# Nanobody changes against a Streptomyces DUF4440 domain-containing protein

Target sequence: MCRPAPLEDAVTSDGESQVDTDREPDAVRAAVEGELRLMDPAVRSSRAEVVRLLDPEFTEVGASGRRHTYAEMIAELHDHPGSSVDGPVYEPSDITGVLLAPNLVHLTYETLFDGRRALRSSLWRKQDDHTGWRMYYHQGTPTS

Starting nanobody, numbered sequentially along the chain: EVQLVESGGGLVQAGGSLRLSCVASGITLSGRLMAWYRQPPGNERDWVATIFNGYTFYADSVKGRFTVSRDNAKNTLYLQMNSLEPEDTATYYCWDIGRRIWGQGTLVTVSS

Modelled complex:
């Protein structure tokens, strides 16, 4: 199976790596937007935003090994890691996306959270033309 | 000590432009997940834009009118606001998502 190379950064405001967004599929860009929005504590603590960004069939396995479902995420918004206004938040790096099917994007990246690193894998699914891209699956794997 | 200081707000006529600045000290902005939020009078803070490396994302209400950018040499985040509308009236905040740090805000008032 042949994977396309990750897009290289092509735009700099001051010597930083650039992502060439003109070559990245719109679907991958949409999934990255959703992923980054879900790292914001203001979004993670908002029921309206979480409902918009999570697939109703969402499941995850956190870096701690704990499993969560959509219903659990919605029921306990303020108690989840990264949702507290005073707690630690996820700091992403190295995000890469691949369009695996017309309605399916796979994102991989690394996070630092409360001093701990994890590798992350998310599947984003587009259910139809009206609902946009939603996170279907997420998994964290500790690196240390 | 990490601080974010917004500036560049003011009174502007509808259709006009402003550029907001957010200068960081105590932290290097390069590579960080940063956002602009705004709080209209009497309302909650609303997301405006996000920047992460070469990615920029915008709320639907500002797409095509606002541009977020970062100058790493000056450790400064910018928000270029064009074609301003009265509904853009708000206090604008720079937000470091990873550190949970808000600036004090800069007021933008758009008159009709």
């Amino acid at each position: 199976m042949c994977r396309p190379a990750p897009l290289e950064d092509a735009v700099t405001s001051d010597g930083e790596s650039q992502v060439d967004t003109d070559r990245e599929p719109d679907a991958v860009r949409a999934a990255v937007e959703g992923e980054l929005r879900l790292m914001d504590p203001a979004v993670r603590s908002s029921r309206a935003e979480v409902v918009r960004l999570l697939d109703p069939e969402f499941t995850e396995v956190g870096a701690s090994g704990r499993r969560h479902t959509y219903a659990e995420m919605i029921a306990e918004l303020h108690d989840h890691p990264g949702s507290s206004v005073d707690g630690p938040v996820y700091e992403p790096s190295d995000i890469t996306g691949v369009l695996l099917a017309p309605n399916l994007v796979h994102l991989t990246y690394e996070t630092l959270f409360d001093g701990r690193r994890a590798l992350r894998s998310s599947l984003w699914r587009k259910q139809d033309d009206h609902t946009g891209w939603r996170m279907y699956y997420h998994q964290g794997t500790p690196t240390s | 000590e990490v601080q974010l200081v917004e500036s560049g707000g003011g009174l502007v006529q509808a259709g006009g432009s402003l550029r907001l600045s957010c200068v960081a000290s105590g932290i290097t902005l390069s590579g960080r997940l940063m956002a602009w939020y705004r709080q209209p009078p009497g309302n909650e803070r609303d997301w405006v834009a996000t920047i992460f490396n070469g990615y920029t994302f915008y709320a639907d209400s500002v797409k095509g009118r606002f541009t977020v950018s970062r100058d790493n040499a000056k450790n400064t985040l910018y928000l270029q606001m064009n074609s301003l509308e009265p509904e853009d009236t708000a206090t604008y905040y720079c937000w470091d998502i990873g550190r949970r740090i808000w600036g004090q805000g800069t007021l933008v008032t758009v008159s009709s």

All structures and outcomes here are computational predictions judged at the binding interface, and none is measured.

## CDR1 and the patch around target P92

The first mutant carries two changes, S30L and L33M. Binder S30 has no steady contact with the target, while L33 rests against target L36, M39 and P92. The model says the pair strengthens the interface, and this mutant becomes the working design.

L30 now reaches target E16, and M33 keeps the same partners as the leucine. Elsewhere, binder Y55 gains target L36, and binder F57 trades target V32 for R37. The salt bridge from binder R32 to target E91 is lost, as is the backbone hydrogen bond between binder T56 and target R29. Added packing may outweigh those losses, but neither change can be credited alone.

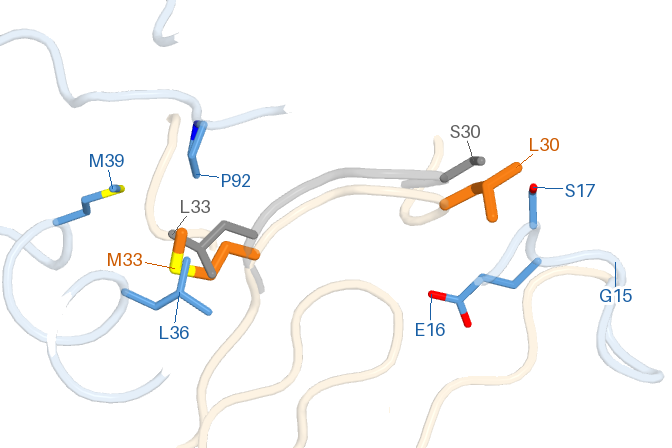
S30L and L33M near target E16, L36, M39 and P92, with old side chains in gray, new ones in orange and target residues in blue. Dashes in these pictures mark polar contacts in a single prediction; the text goes by what most predictions agree on, which may be fewer bonds.

M33N puts a short amide in place of the methionine that touches target L36, M39 and P92. Computed against the working design, the outcome is strongly negative for binding, so M33 stays. The model cannot place this mutant reliably. The patch is nonpolar, and asparagine would probably give up water there without finding a hydrogen-bond partner.

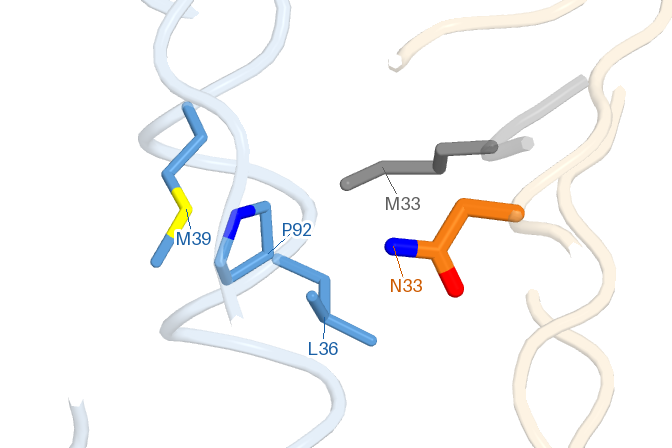
M33N beside target L36, M39 and P92.

## CDR2 and the surface around target L36

Y55S removes a binder ring that lies against target T21, E24, V32 and L36 and hydrogen-bonds to E24. Should the binder carry Y55S, its predicted affinity falls sharply, and the change is dropped. No trustworthy bound arrangement emerges. Serine keeps a hydroxyl, but is likely too short to reach target E24 or cover the surface under the ring.

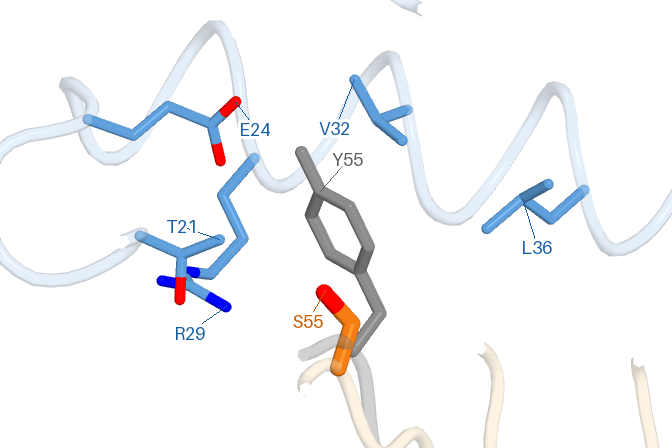
Y55S laid onto the earlier design's pose, with target T21, E24, R29, V32 and L36.

F52Y adds a hydroxyl to the binder ring that sits on target L36 and P92. Versus the working design, it is predicted to bind about equally well, and F52 is kept. Y52 preserves the packing and adds a hydrogen bond to the backbone of target P92. That bond may only repay the cost of taking the hydroxyl out of water.

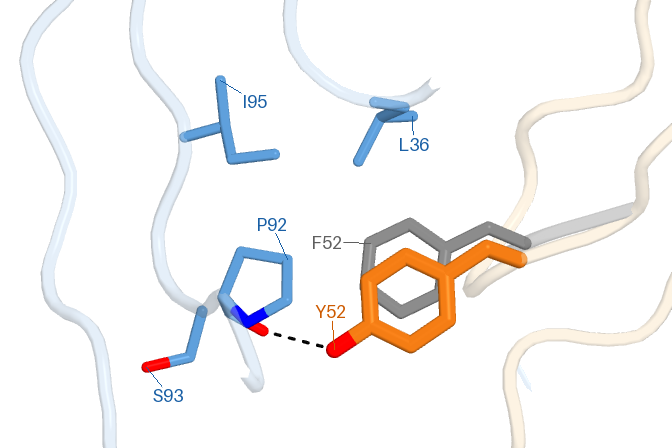
F52Y beside target L36, P92, S93 and I95.

Y55L places a branched aliphatic side chain where the tyrosine meets target T21, E24, V32 and L36. The model says this greatly weakens the interface, so Y55 remains. The mutant's placement is too uncertain to read contacts from. Hydrophobicity alone seems insufficient here, since leucine offers neither the flat ring nor the hydroxyl that bonds to target E24.

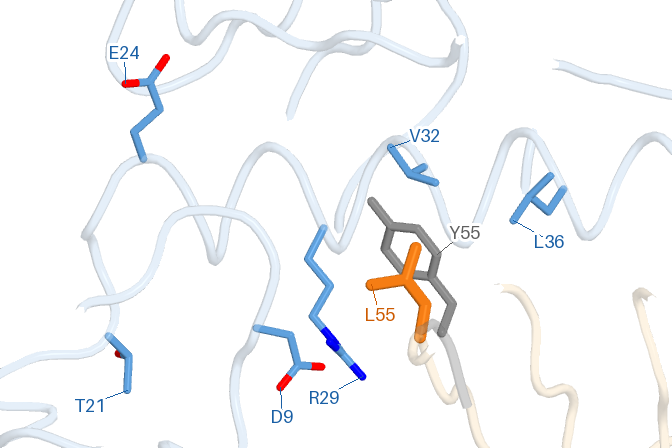
Y55L with target T21, E24, R29, V32 and L36.

Y55G deletes the same side chain from its site on target T21, E24, V32 and L36. The computed outcome is strongly negative for binding, and the working design stands. The binder shifts, leaving G55 just grazing target S13. Binder W47 gains target E33, while binder F57 gains target V32 and loses R37. Together with the serine and leucine results, this suggests that the tyrosine helps fix how the nanobody sits.

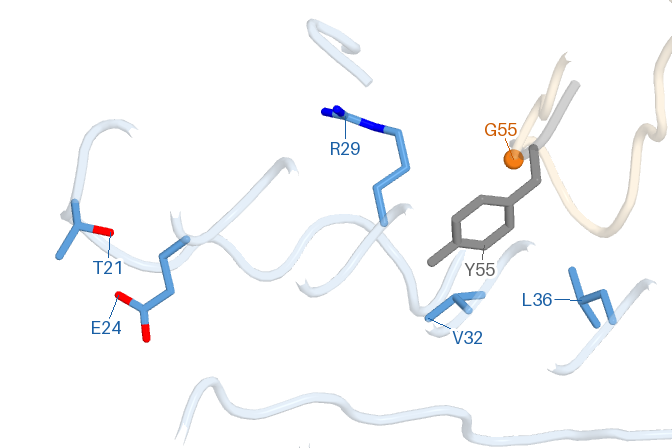
Y55G with target T21, E24, R29, V32 and L36.

N53E introduces a negative charge at a binder position that only brushes target E16. With this change, affinity is expected to rise, and E53 joins L30 and M33 in the working design.

E53 itself makes only a glancing contact with target V19, but neighbouring binder G54 gains a backbone hydrogen bond to target T21. The benefit may therefore be indirect, with glutamate favoring a loop position that lets the backbone engage.

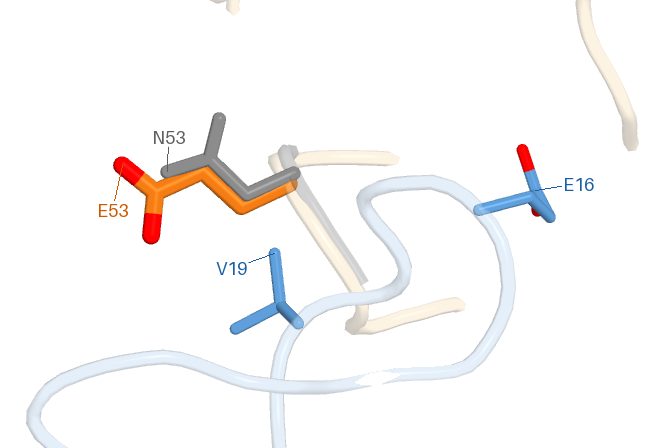
N53E near target E16 and V19.

## The CDR1 edge, CDR3 and the CDR2 flank

T28S removes a methyl group from a CDR1 residue with no lasting target contact. Versus the working design, the mutant binds about as well in the model, and T28 is retained. S28 also stays clear of the target. Binder R32 regains its salt bridge to target E91, while binder Y55 loses a contact it has with target R29 in the working design. These differences may cancel, or both may be minor.

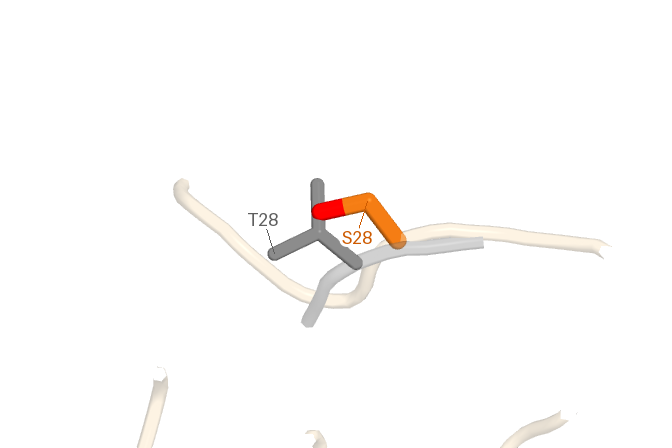
T28S, with no target residue close enough to be drawn.

G98E and R100Q change CDR3 together. Binder G98 scarcely meets target V89. Binder R100 lies along target P41, V85, G87 and V89 and hydrogen-bonds to the backbone of target S84, V85, G87 and P88. The model says the pair severely weakens the interface, and neither change is kept.

No reliable pose is found. Arginine's long side chain and guanidinium group suit a loop of exposed backbone carbonyls, which glutamine probably cannot span. Glutamate at position 98 could also crowd or reshape CDR3, so the cause remains unassigned.

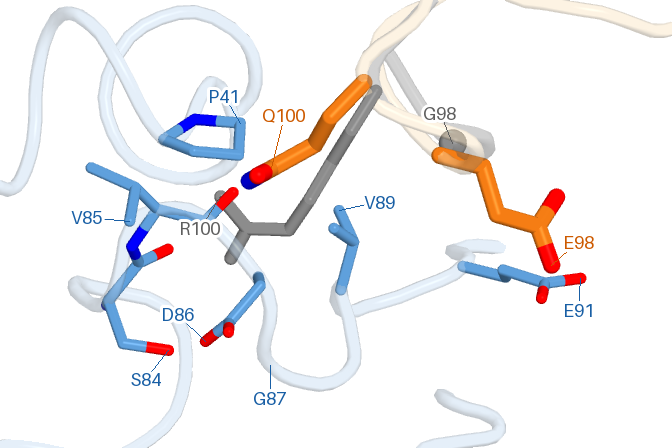
G98E and R100Q laid onto the earlier design's pose, with target P41, S84, V85, G87 and V89.

F57L replaces the CDR2 ring that presses against target E33, L36 and R37. Computed against the working design, the result is strongly negative for binding, so F57 stays. L57 touches the same target residues, which leaves the loss unexplained by contact partners alone. A broad, flat ring may cover this helical surface more closely than leucine does.

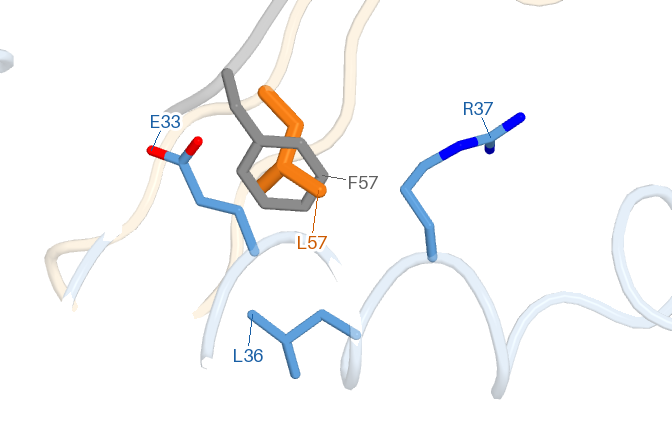
F57L against target E33, L36 and R37.

The next mutant combines F57Y with R100S. Binder F57 contacts target E33, L36 and R37, and binder R100 holds target P41 and the loop from S84 to V89. Should the binder carry both changes, its predicted affinity drops steeply, and both are set aside. The model gives no dependable arrangement for the complex. Serine is unlikely to reproduce arginine's backbone bonds, and the added hydroxyl at position 57 may also fit poorly, but this mutant cannot separate the two effects.

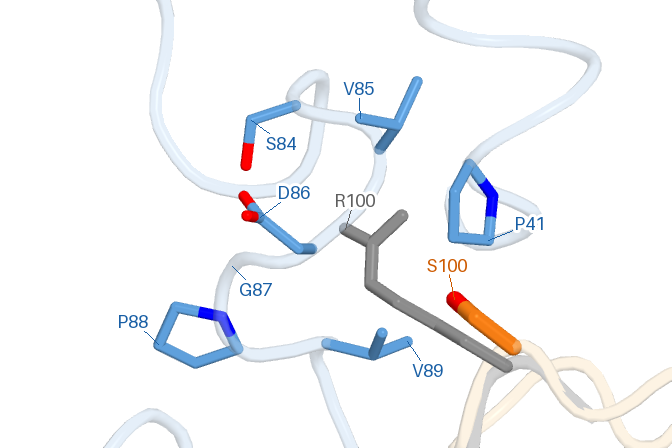
R100S laid onto the earlier design's pose, with target P41 and the loop from S84 to V89.

T28S now comes with E53N, which restores the starting asparagine. Binder T28 has no steady partner, and E53 lightly touches target V19. Versus the working design, this mutant is predicted to bind worse and is not carried forward.

Neither S28 nor N53 makes a steady contact, and target T21 loses both its hydrogen bond to the binder G54 backbone and its packing with binder Y55. Because T28S alone is about neutral, E53N is the likely cause, which agrees with an indirect role for the glutamate.

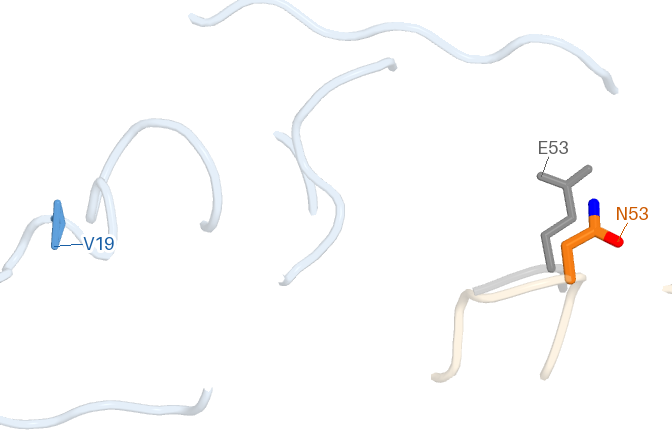
E53N near target V19.

## CDR2 and CDR3 along the target helices

Y55E and I97S alter two loops at once. Binder Y55 covers target T21, E24, R29, V32 and L36 and hydrogen-bonds to E24, while binder I97 leans on target D40. The model says the pair leaves the interface far weaker, so the working design is unchanged.

The bound position is uncertain. Glutamate would bring a negative charge near target E24 while giving up the ring, and serine would offer less packing at target D40. Either or both could be responsible.

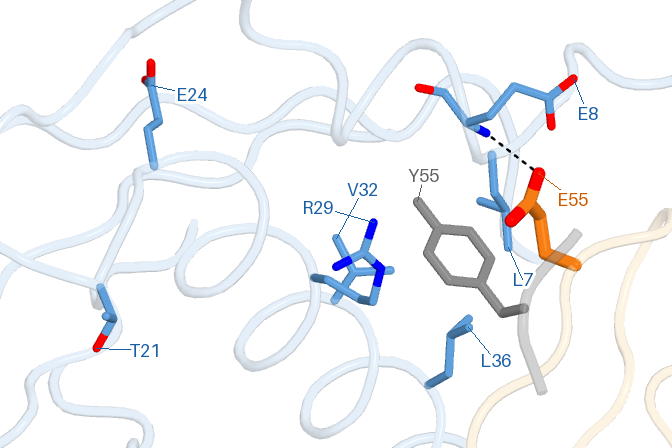
Y55E with target T21, E24, R29, V32 and L36.

G54L and F57D both fall in CDR2. Binder G54 makes the backbone hydrogen bond to target T21, and F57 lies on target E33, L36 and R37. The computed effect on binding is strongly negative, and neither change is adopted. The model does not settle on a convincing complex. Leucine may strain a turn suited to glycine, and aspartate would put a charge beside target L36 and the acidic E33, though their separate effects are unknown.

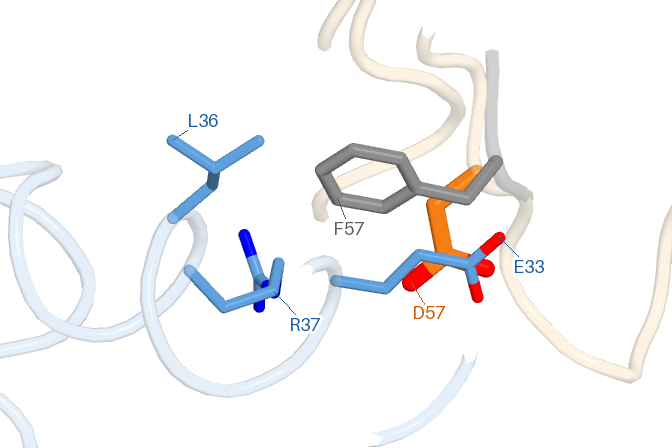
F57D laid onto the earlier design's pose, with target E33, L36 and R37.

I97H puts an imidazole ring where the binder's isoleucine touches target D40. With this change, affinity is expected to fall, so I97 stays.

H97 instead contacts target M39 and V89 and hydrogen-bonds to the backbone of target Y90, and the binder shifts. Binder Y37 loses target A42, binder Y55 loses target L36, and binder F57 exchanges target R37 for V32. The new local contacts appear to come at the expense of the fit elsewhere.

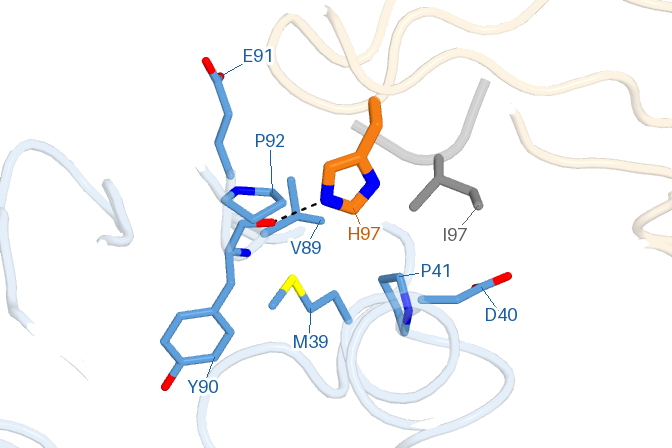
I97H among target M39, D40, V89 and Y90.

Y55K and F57V replace two CDR2 aromatics. Binder Y55 spans target T21, E24, R29, V32 and L36, and F57 adjoins target E33, L36 and R37. Versus the working design, the mutant is predicted to bind far worse and is discarded. Its pose is too doubtful to assign contacts. Lysine might in principle pair with target E24, but losing both rings probably costs more, in line with the single changes at these positions.

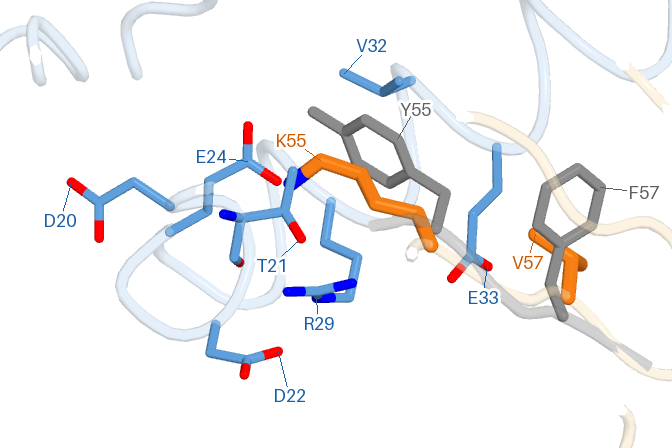
Y55K and F57V laid onto the earlier design's pose, with target T21, E24, R29, V32 and E33.

## The whole interface

The best design overall carries S30L, L33M and N53E. It is predicted to bind far better than the starting nanobody, and its interface is modelled with confidence.

Final sequence: EVQLVESGGGLVQAGGSLRLSCVASGITLLGRMMAWYRQPPGNERDWVATIFEGYTFYADSVKGRFTVSRDNAKNTLYLQMNSLEPEDTATYYCWDIGRRIWGQGTLVTVSS

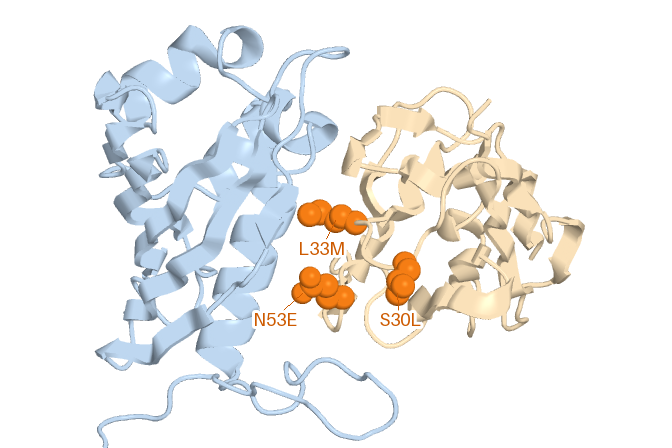
The final complex, with the target in pale blue, the binder in pale orange and side chains that differ from the start as orange spheres.

The predictions favor a binder that lays aromatic rings on the target's helical surface from E24 to R37. Binder position 55 favors tyrosine, which combines broad packing with a hydrogen bond to target E24, and position 57 favors phenylalanine over leucine. Near target P92, binder position 52 accepts phenylalanine or tyrosine, and position 33 favors a nonpolar side chain such as methionine, which is adopted together with L30. Glutamate at binder position 53 seems to help G54 bond to target T21.

On the other side, binder Y37 and W95 hydrogen-bond to target D40 and binder W47 rests on target R37, although none of these is varied. Isoleucine is preferred to histidine at binder position 97. Binder R100 looks worth keeping for its bonds to the target backbone between S84 and P88, though it is changed only in double mutants.

The predictions argue against small or aliphatic replacements for binder Y55 and F57, a short polar residue at position 33, and new contacts that displace the rest of the interface.